Editing a minibinder against a type III secretion protein

The target is a type III secretion protein from Desulfovibrionaceae.

Target sequence: MSVGYPLAPLLRVREFREEAAKNAVRAAERAVAEAEAETERRRAELARYAVWREEEAERRYAAIMGASLSLKEVDEFKAGLGALADGELQRREAMDRAEEEAGRCREALSQARDAARRAQHETAKILAHRDIWREEARREAERLEDVEMEEFRTLPPQGTEED

Starting binder: SADPEFLSLLKNAYAALVKLLRQAAQGENSPTHRDHLRIAKDETRDAIPYGEELFPGNADIQAVLAMMKEALS

Backbone model:
């Protein structure tokens, strides 16, 4: 007959915390995946726009090749090219913001993994103590059985069944 | 508010700590009690500020924390 491990309720709290920390890691992993996918979408959009902008700028230069432009027409041409450049800058800024968000998600994942490691370590401490406690309880039970067997050897023989 | 299952587990763990600290104060001797007592004292010292900060309105938790403070002293 052994007494139950006296800190079993504490082990259950640690196991609960460990499972919660593992769930937080999984949630953080999903957040990183989503943020990295968004970064890739923004990178692809920027790349497509950059190709289009180069081609559009060439078309606009070709349209004025050999023409005499007024000062107003030169200003309008320059403003148009500036708007193309602004569009590319805006797309680069969107990609940069997506990369910054992915960085924040990766930091949160690193923090969640650290928390899960600490929770696992705390559970392991209690498990190691439980193993020591169980071994001592087993040795005590064996000592008690040895004493009882010694008492049986010193008693008169129990009657045999006689028909 | 906190998960009721977690609060029940936490209350039971705190009660087990109080029980072990009280057994040590009554002079109970066992080959394993020294490790139990060290763990119980460390966990009790950590649990008091945790419970006070996170569950100030939970009467069951606050009652067990008061018992823990008394048992630790």
């Amino acid at each position: 007959m052994s007494v139950g491990y006296p800190l079993a309720p504490l082990l259950r709290v640690r196991e609960f915390r460990e499972e919660a920390a593992k769930n937080a890691v999984r949630a953080a992993e999903r957040a990183v995946a989503e943020a990295e996918a968004e970064t890739e979408r923004r990178r692809a959009e920027l790349a497509r726009y950059a190709v289009w902008r180069e081609e559009e700028a060439e078309r606009r230069y070709a349209a004025i090749m050999g023409a005499s432009l007024s000062l107003k027409e030169v200003d309008e041409f320059k403003a148009g090219l500036g708007a193309l450049a602004d569009g590319e800058l805006q797309r680069r800024e969107a990609m940069d913001r997506a990369e910054e968000e992915a960085g924040r998600c990766r930091e949160a994942l690193s923090q969640a993994r650290d928390a899960a490691r600490r929770a696992q370590h705390e559970t392991a401490k209690i498990l190691a103590h439980r193993d020591i406690w169980r071994e001592e309880a087993r040795r005590e039970a064996e000592r008690l059985e040895d004493v009882e067997m010694e008492e049986f050897r010193t008693l008169p023989p129990q009657g045999t069944e006689e028909d | 508010s906190a998960d009721p299952e977690f609060l029940s587990l936490l209350k039971n763990a705190y009660a087990a700590l109080v029980k072990l600290l009280r057994q040590a104060a009554q002079g109970e001797n066992s080959p394993t009690h020294r490790d139990h007592l060290r763990i119980a004292k460390d966990e009790t010292r950590d649990a008091i500020p945790y419970g006070e900060e996170l569950f100030p309105g939970n009467a069951d938790i606050q009652a067990v924390l008061a018992m823990m403070k008394e048992a630790l002293s």

All structures here are computed, and every effect on binding is a prediction drawn from them, not a measurement.

Step 1. With aspartate in place of Asn12, in the binder's first helix, predicted affinity is essentially unchanged. Asparagine only grazes target Pro9, and aspartate does the same. The edit adds a negative charge without altering the shape much, and that charge finds no partner on the target. The starting design remains the parent.

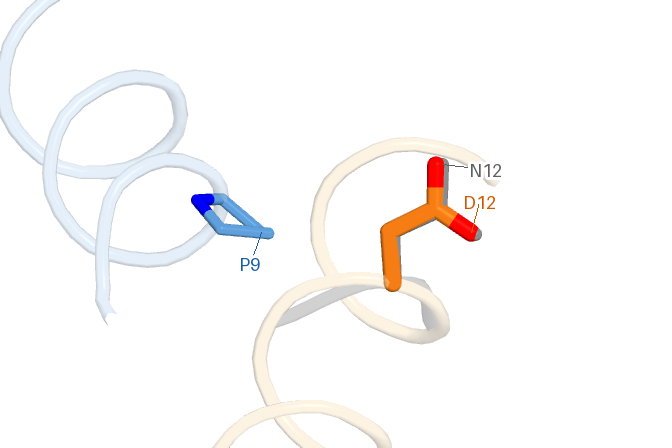
Aspartate in place of binder Asn12 beside target Pro9, with the old side chain gray, the new one orange and the target blue. Each close-up shows one of several predicted models, with close polar atoms joined by dashes; the text goes by what most predictions agree on, which may be fewer bonds.

Step 2. Asparagine in place of His36, in the binder's second helix, is expected to give a stronger binder. Histidine lies against target Pro6, His129 and Trp133 and hydrogen-bonds to His129. Asparagine gives up the packing but keeps the hydrogen bond, and neighboring binder Asp35 now bonds to His129 too. The smaller amide may let the helix settle into a better polar arrangement around that histidine. This design becomes the parent.

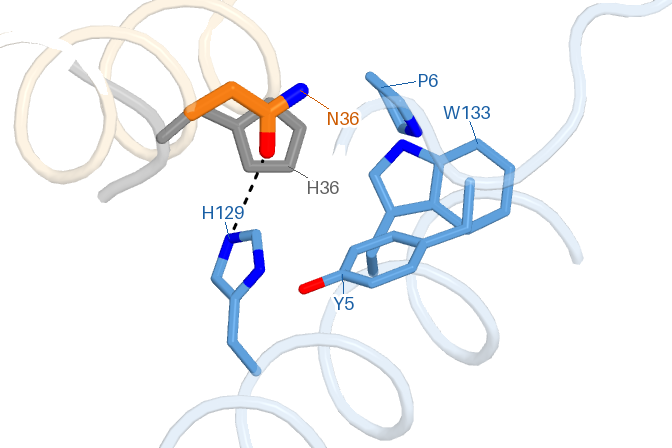
Asparagine in place of binder His36, with target Tyr5, Pro6, His129 and Trp133.

Step 3. Methionine in place of Ala16, in the first helix, lowers predicted affinity. Alanine rests on target Pro9, and methionine reaches Leu7 as well. Elsewhere, binder Leu20 comes off target Pro6, and binder Asp35 loses its hydrogen bond to target His129. The longer side chain probably shifts the binder at a spot where a methyl group is enough. Ala16 stays.

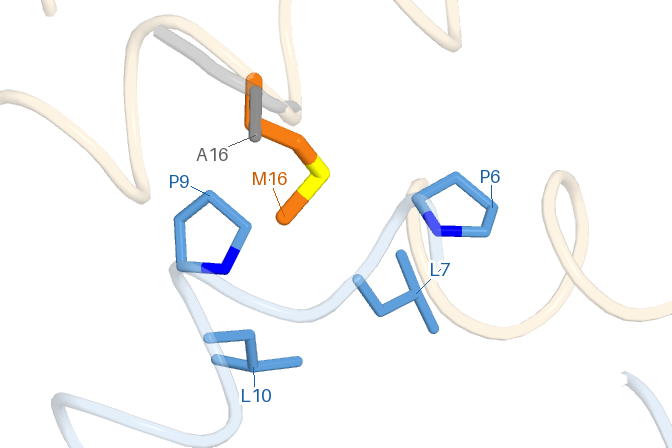
Methionine in place of binder Ala16, with target Pro6, Leu7, Pro9 and Leu10.

Step 4. With methionine in place of Phe6, near the start of the first helix, the design outperforms the parent in silico. Phenylalanine contacts target Phe16 and Arg17, whereas methionine contacts only Phe16. Binder Ala2 joins it there, and binder Glu43 gains packing on target Ile126 while coming near the like-charged Glu122. Binder Leu10, Ala13 and Leu20 lose their contacts with target Val13, Pro9 and Pro6, respectively. A flexible hydrophobic chain may seat the helix more comfortably than a rigid ring, though these mixed changes single out no cause. The new parent carries Met6 and Asn36.

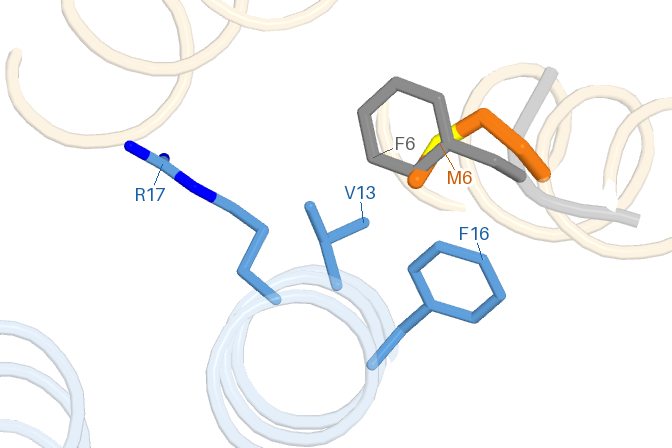
Methionine in place of binder Phe6, with target Val13, Phe16 and Arg17.

Step 5. Glutamate in place of Asp35, in the second helix, makes predicted binding much weaker. Aspartate hydrogen-bonds to target His129, which glutamate hardly reaches in any useful way. Both carry the same charge, so geometry is the likely issue: an extra methylene leaves the carboxylate out of position for the bond. The parent keeps Asp35.

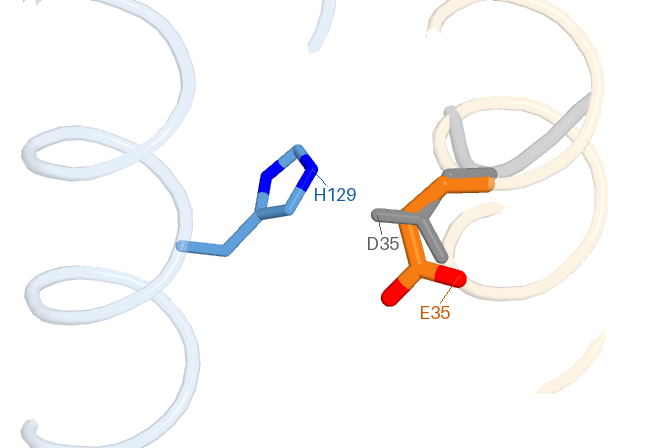
Glutamate in place of binder Asp35, with target His129.

Step 6. Methionine in place of Ala16, now on the parent that carries Met6, underperforms by a wide margin in silico. It again adds target Leu7 to the Pro9 contact. Binder Ala13 moves from target Leu10 to Pro9, and binder Leu10 regains target Val13, while binder Ala2 and Glu43 lose target Phe16 and Ile126. Several of the shifts from step 4 are thus reversed. Methionine fares poorly in both backgrounds, which suggests that there is little room here, and Ala16 is retained.

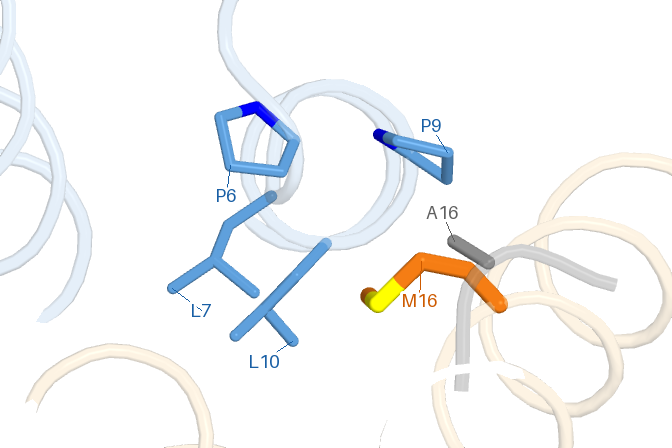
Methionine in place of binder Ala16, shown with target Pro6, Leu7, Pro9 and Leu10.

Step 7. Glutamine in place of Tyr50, in the second helix, is expected to give a weaker binder. Tyrosine packs against target Arg17. Glutamine keeps that contact and adds a hydrogen bond to it. A broad aromatic face plausibly suits the arginine better than an amide does, since a hydrogen bond to arginine has to compete with water. Tyr50 stays.

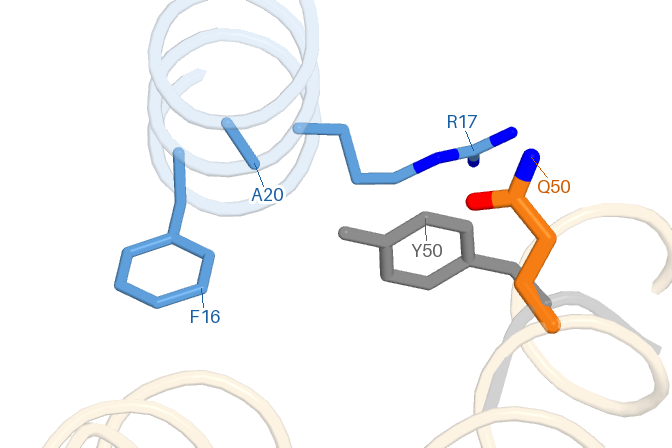
Glutamine in place of binder Tyr50, with target Phe16, Arg17 and Ala20.

Step 8. Tryptophan in place of Tyr50 leaves predicted affinity about level with the parent's. The larger ring keeps the contact with target Arg17 and extends to Phe16. Together with step 7, this suggests that an aromatic face is the useful feature and that extra reach adds little. The edit is not carried forward.

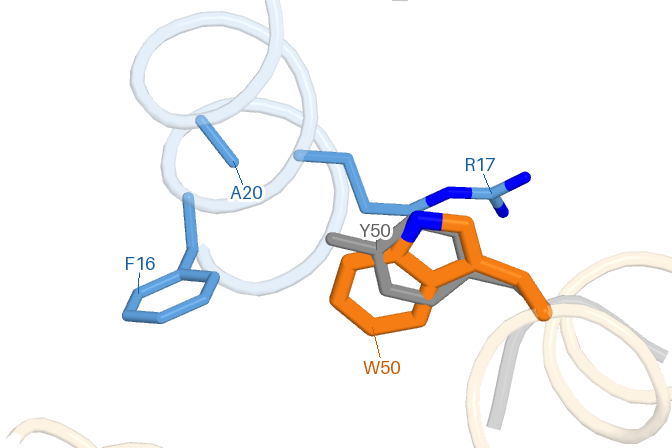
Tryptophan in place of binder Tyr50, with target Phe16, Arg17 and Ala20.

Step 9. With isoleucine in place of Asp35, predicted affinity is lower. The hydrogen bond to target His129 gives way to packing on Ile132, Trp133 and Glu136. Binder Leu10, Ala13 and Leu20 recover the contacts lost in step 4, but binder Ala2 and Glu43 leave target Phe16 and Ile126, and binder Asp46 loses its salt bridge to target Arg14. Both replacements for Asp35 break the His129 bond, and hydrophobic contact apparently cannot make up for it. The parent is unchanged.

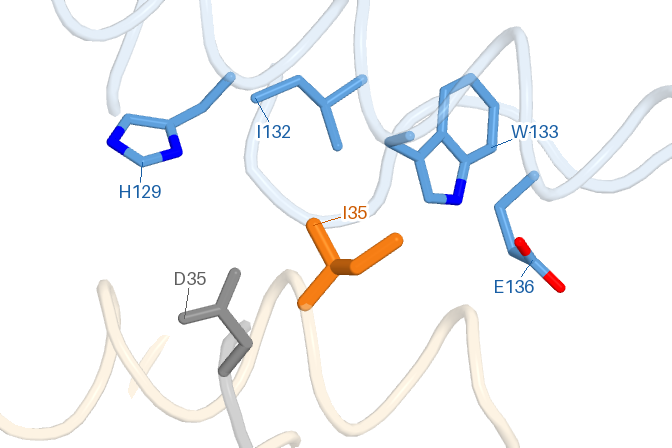
Isoleucine in place of binder Asp35, with target His129, Ile132, Trp133 and Glu136.

Step 10. Threonine in place of Asn36 underperforms the parent in silico. In the current parent, asparagine only brushes target Pro6, Leu7, His129 and Trp133. Threonine packs on Leu7 and His129 and hydrogen-bonds to His129, but binder Asp35 loses its own bond to that residue. Binder Ala2, Leu10, Ala13, Leu20 and Glu43 change contacts as in step 9. Closer engagement at position 36 seems to come at the expense of the fit elsewhere, and Asn36 is kept.

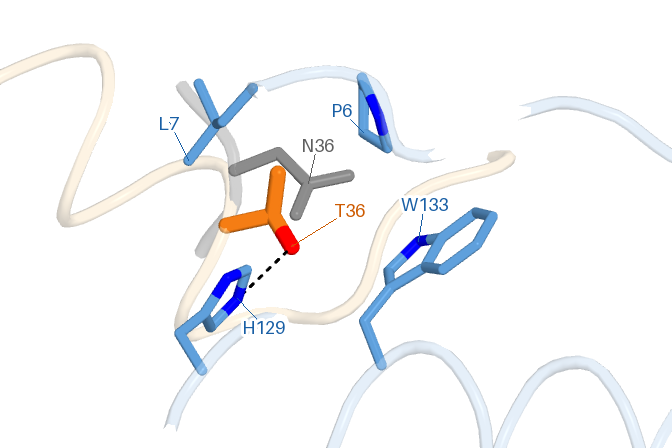
Threonine in place of binder Asn36, with target Pro6, Leu7, His129 and Trp133.

Step 11. Valine in place of Ala13, in the first helix, lowers predicted affinity sharply. Alanine sits on target Leu10, and valine touches both Pro9 and Leu10. In the second helix, binder Asp46 loses its salt bridge to target Arg17. Valine's two extra methyl groups may prop the binder away from a closely fitted surface, and its branching is also less favorable in a helix. Ala13 stays.

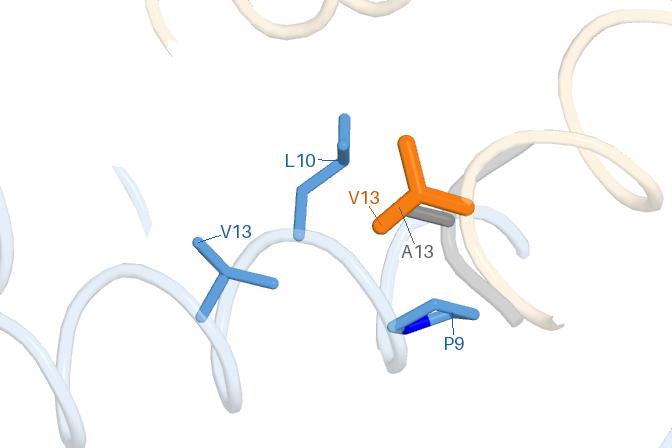
Valine in place of binder Ala13, with target Pro9, Leu10 and Val13.

Step 12. Leucine in place of Asn12 makes no appreciable difference to predicted binding. The glancing contact with target Pro9 becomes real packing, and binder Leu9 picks up target Val13. Position 12 probably lies at the rim of the interface, where a little more hydrophobic contact is worth little. The parent keeps its asparagine.

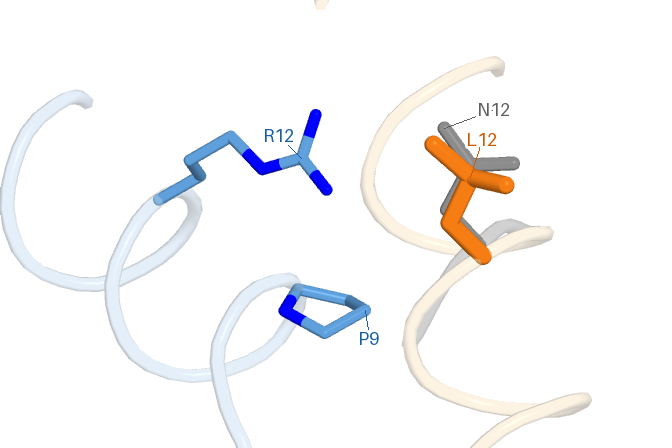
Leucine in place of binder Asn12, with target Pro9 and Arg12.

Step 13. With leucine in place of Ala40, in the second helix, the design is expected to be a much weaker binder. Alanine makes only faint contact with target Leu7 and Leu10. The leucine variant cannot be placed reliably on the target, so its contacts are unknown. Although a larger hydrophobic group looks well matched to those leucines, the space may admit only a small side chain. Ala40 is retained.

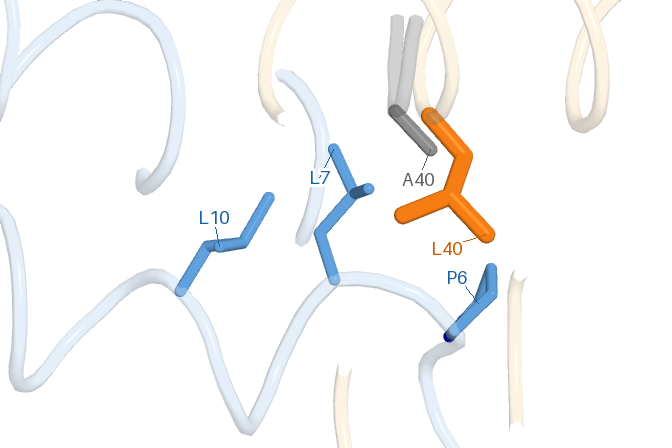
Leucine in place of binder Ala40, with target Pro6, Leu7 and Leu10.

Step 14. Phenylalanine in place of Asn36 gives far weaker predicted binding. Where asparagine touches lightly, the ring presses against target Tyr5, Pro6, Leu7, His129 and Trp133. Binder Leu10, Ala13 and Leu20 gain target Val13, Pro9 and Leu7, while binder Ala2, Glu43 and Asp46 lose target Phe16, Ile126 and the Arg14 salt bridge, respectively. Histidine, threonine and phenylalanine all pack more here than asparagine and all fare worse, suggesting that filling this spot disturbs the wider interface. Asn36 stays.

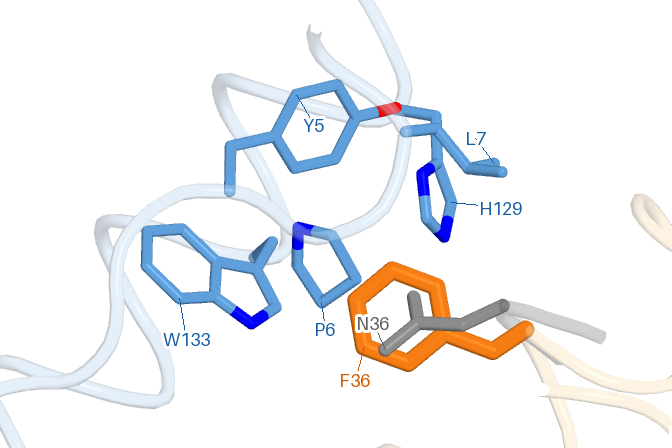
Phenylalanine in place of binder Asn36, with target Tyr5, Pro6, Leu7, His129 and Trp133.

Step 15. Leucine in place of Glu43, in the second helix, causes a large drop in predicted affinity. Glutamate packs on target Leu10, Arg14 and Ile126 and forms a salt bridge with Arg14, despite lying near the negatively charged Glu122. Leucine would remove that repulsion but cannot form the salt bridge, and no dependable bound arrangement emerges for it. The pairing with Arg14 likely outweighs the cost of the nearby like charge. Glu43 is kept.

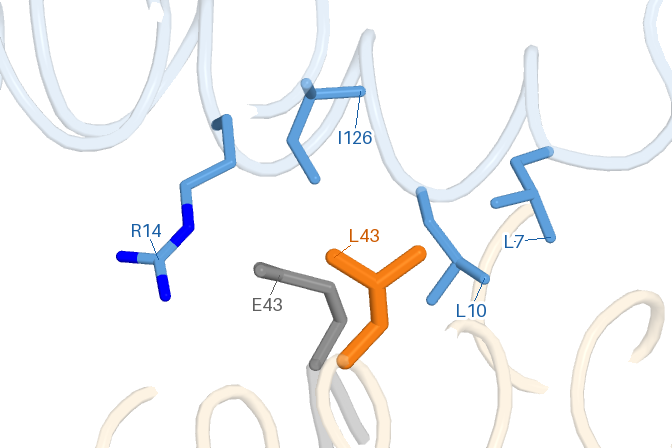
Leucine in place of binder Glu43, with the variant laid onto the parent's pose beside target Leu7, Leu10, Arg14 and Ile126.

Step 16. With glutamate in place of Ala59, in the binder's third helix, the design performs on a par with the parent in silico. Neither side chain has a consistent contact with the target, so the added charge presumably has little bearing on the interface. The edit is not adopted.

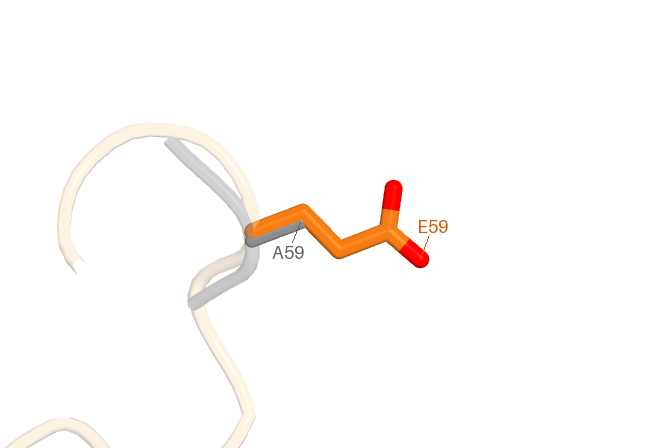
Glutamate in place of binder Ala59, with no target residue close enough to be drawn.

Step 17. Arginine in place of Asn12 leaves predicted affinity roughly where it was. The long side chain packs on target Pro9, which asparagine merely skims, and brings its positive charge near the target's own Arg12. These effects may offset each other, or both may be minor. Acidic, hydrophobic and basic replacements all score alike here, as would be expected at a tolerant edge position. Asn12 stays.

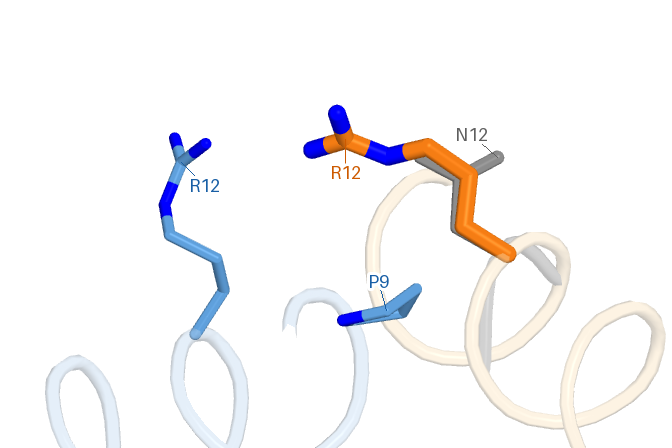
Arginine in place of binder Asn12, with target Pro9 and Arg12.

Step 18. Tryptophan in place of Ala40 underperforms the parent heavily in silico. Alanine lies just within reach of target Leu7 and Leu10, and with tryptophan the binder's position on the target becomes uncertain, as it does with leucine. Both results point to a lack of room, so alanine's light contact need not mean that there is a cavity to fill. The parent stands.

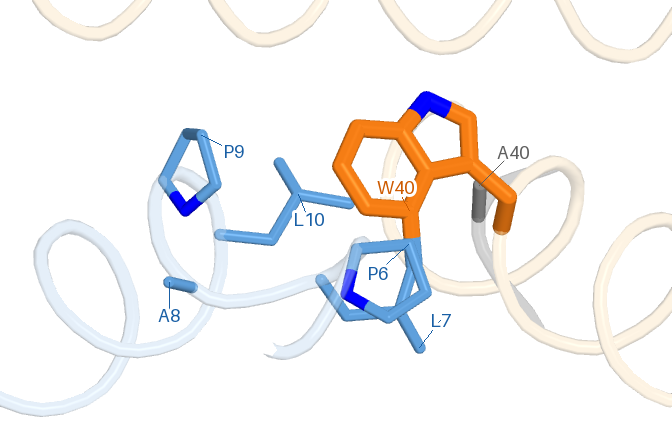
Tryptophan in place of binder Ala40, with target Pro6, Leu7, Ala8, Pro9 and Leu10.

Step 19. With phenylalanine in place of Glu5, near the start of the first helix, predicted binding is much weaker. Glutamate packs against target Phe16, and the variant yields no trustworthy model of the complex. An aromatic ring might seem a natural partner for Phe16, and the known contacts do not explain the loss. Glu5 is retained.

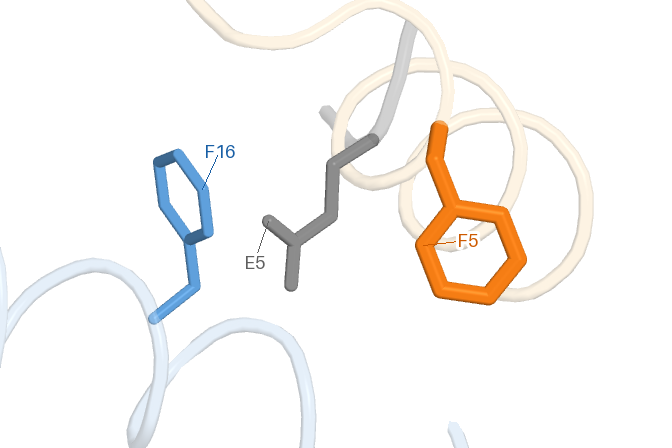
Phenylalanine in place of binder Glu5, with the variant laid onto the parent's pose beside target Phe16.

The best design overall is the one from step 4, with methionine in place of Phe6 and asparagine in place of His36. It is expected to be a much stronger binder than the starting design, and its interface is modeled with confidence.

Final binder: SADPEMLSLLKNAYAALVKLLRQAAQGENSPTHRDNLRIAKDETRDAIPYGEELFPGNADIQAVLAMMKEALS

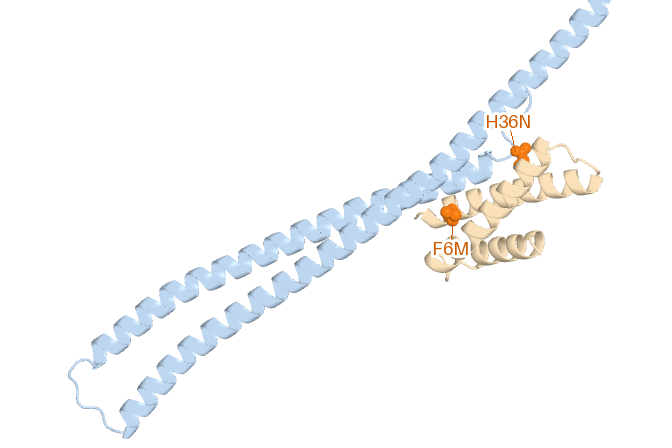
The whole final complex, with the target pale blue, the binder pale orange and the side chains that differ from the start as orange spheres.

The predictions favor a binder whose first helix fits closely along the target from Pro9 to Phe16. Binder Ala2, Glu5, Met6 and Leu9 gather around target Phe16, with Leu9 also on target Arg12. Flexible methionine is preferred to phenylalanine at position 6, and glutamate to phenylalanine at position 5. Small side chains are favored where binder Ala13 and Ala16 meet target Leu10 and Pro9, and where binder Ala40 faces target Leu7 and Leu10.

On the second helix, the predictions favor well-placed polar groups. Short, acidic Asp35 hydrogen-bonds to target His129, with a lightly touching Asn36 beside it and Ile39 packed on target Leu7 and His129. Binder Glu43 and Asp46 pair with target Arg14, and Asp46 also with Arg17, although Ile39 and Asp46 are never edited directly. An aromatic side chain at position 50, tyrosine or tryptophan, suits target Arg17. Binder positions 12 and 59 tolerate the replacements tried.

The edits to avoid, by these predictions, are those that enlarge the alanines at 13, 16 or 40, crowd position 36, put phenylalanine at 5 or 6, lengthen or remove the acid at 35, remove the acid at 43, or give up the ring at 50. Extra local contact often comes with lower predicted affinity against this target, so an edit is best judged by what it does to the whole interface.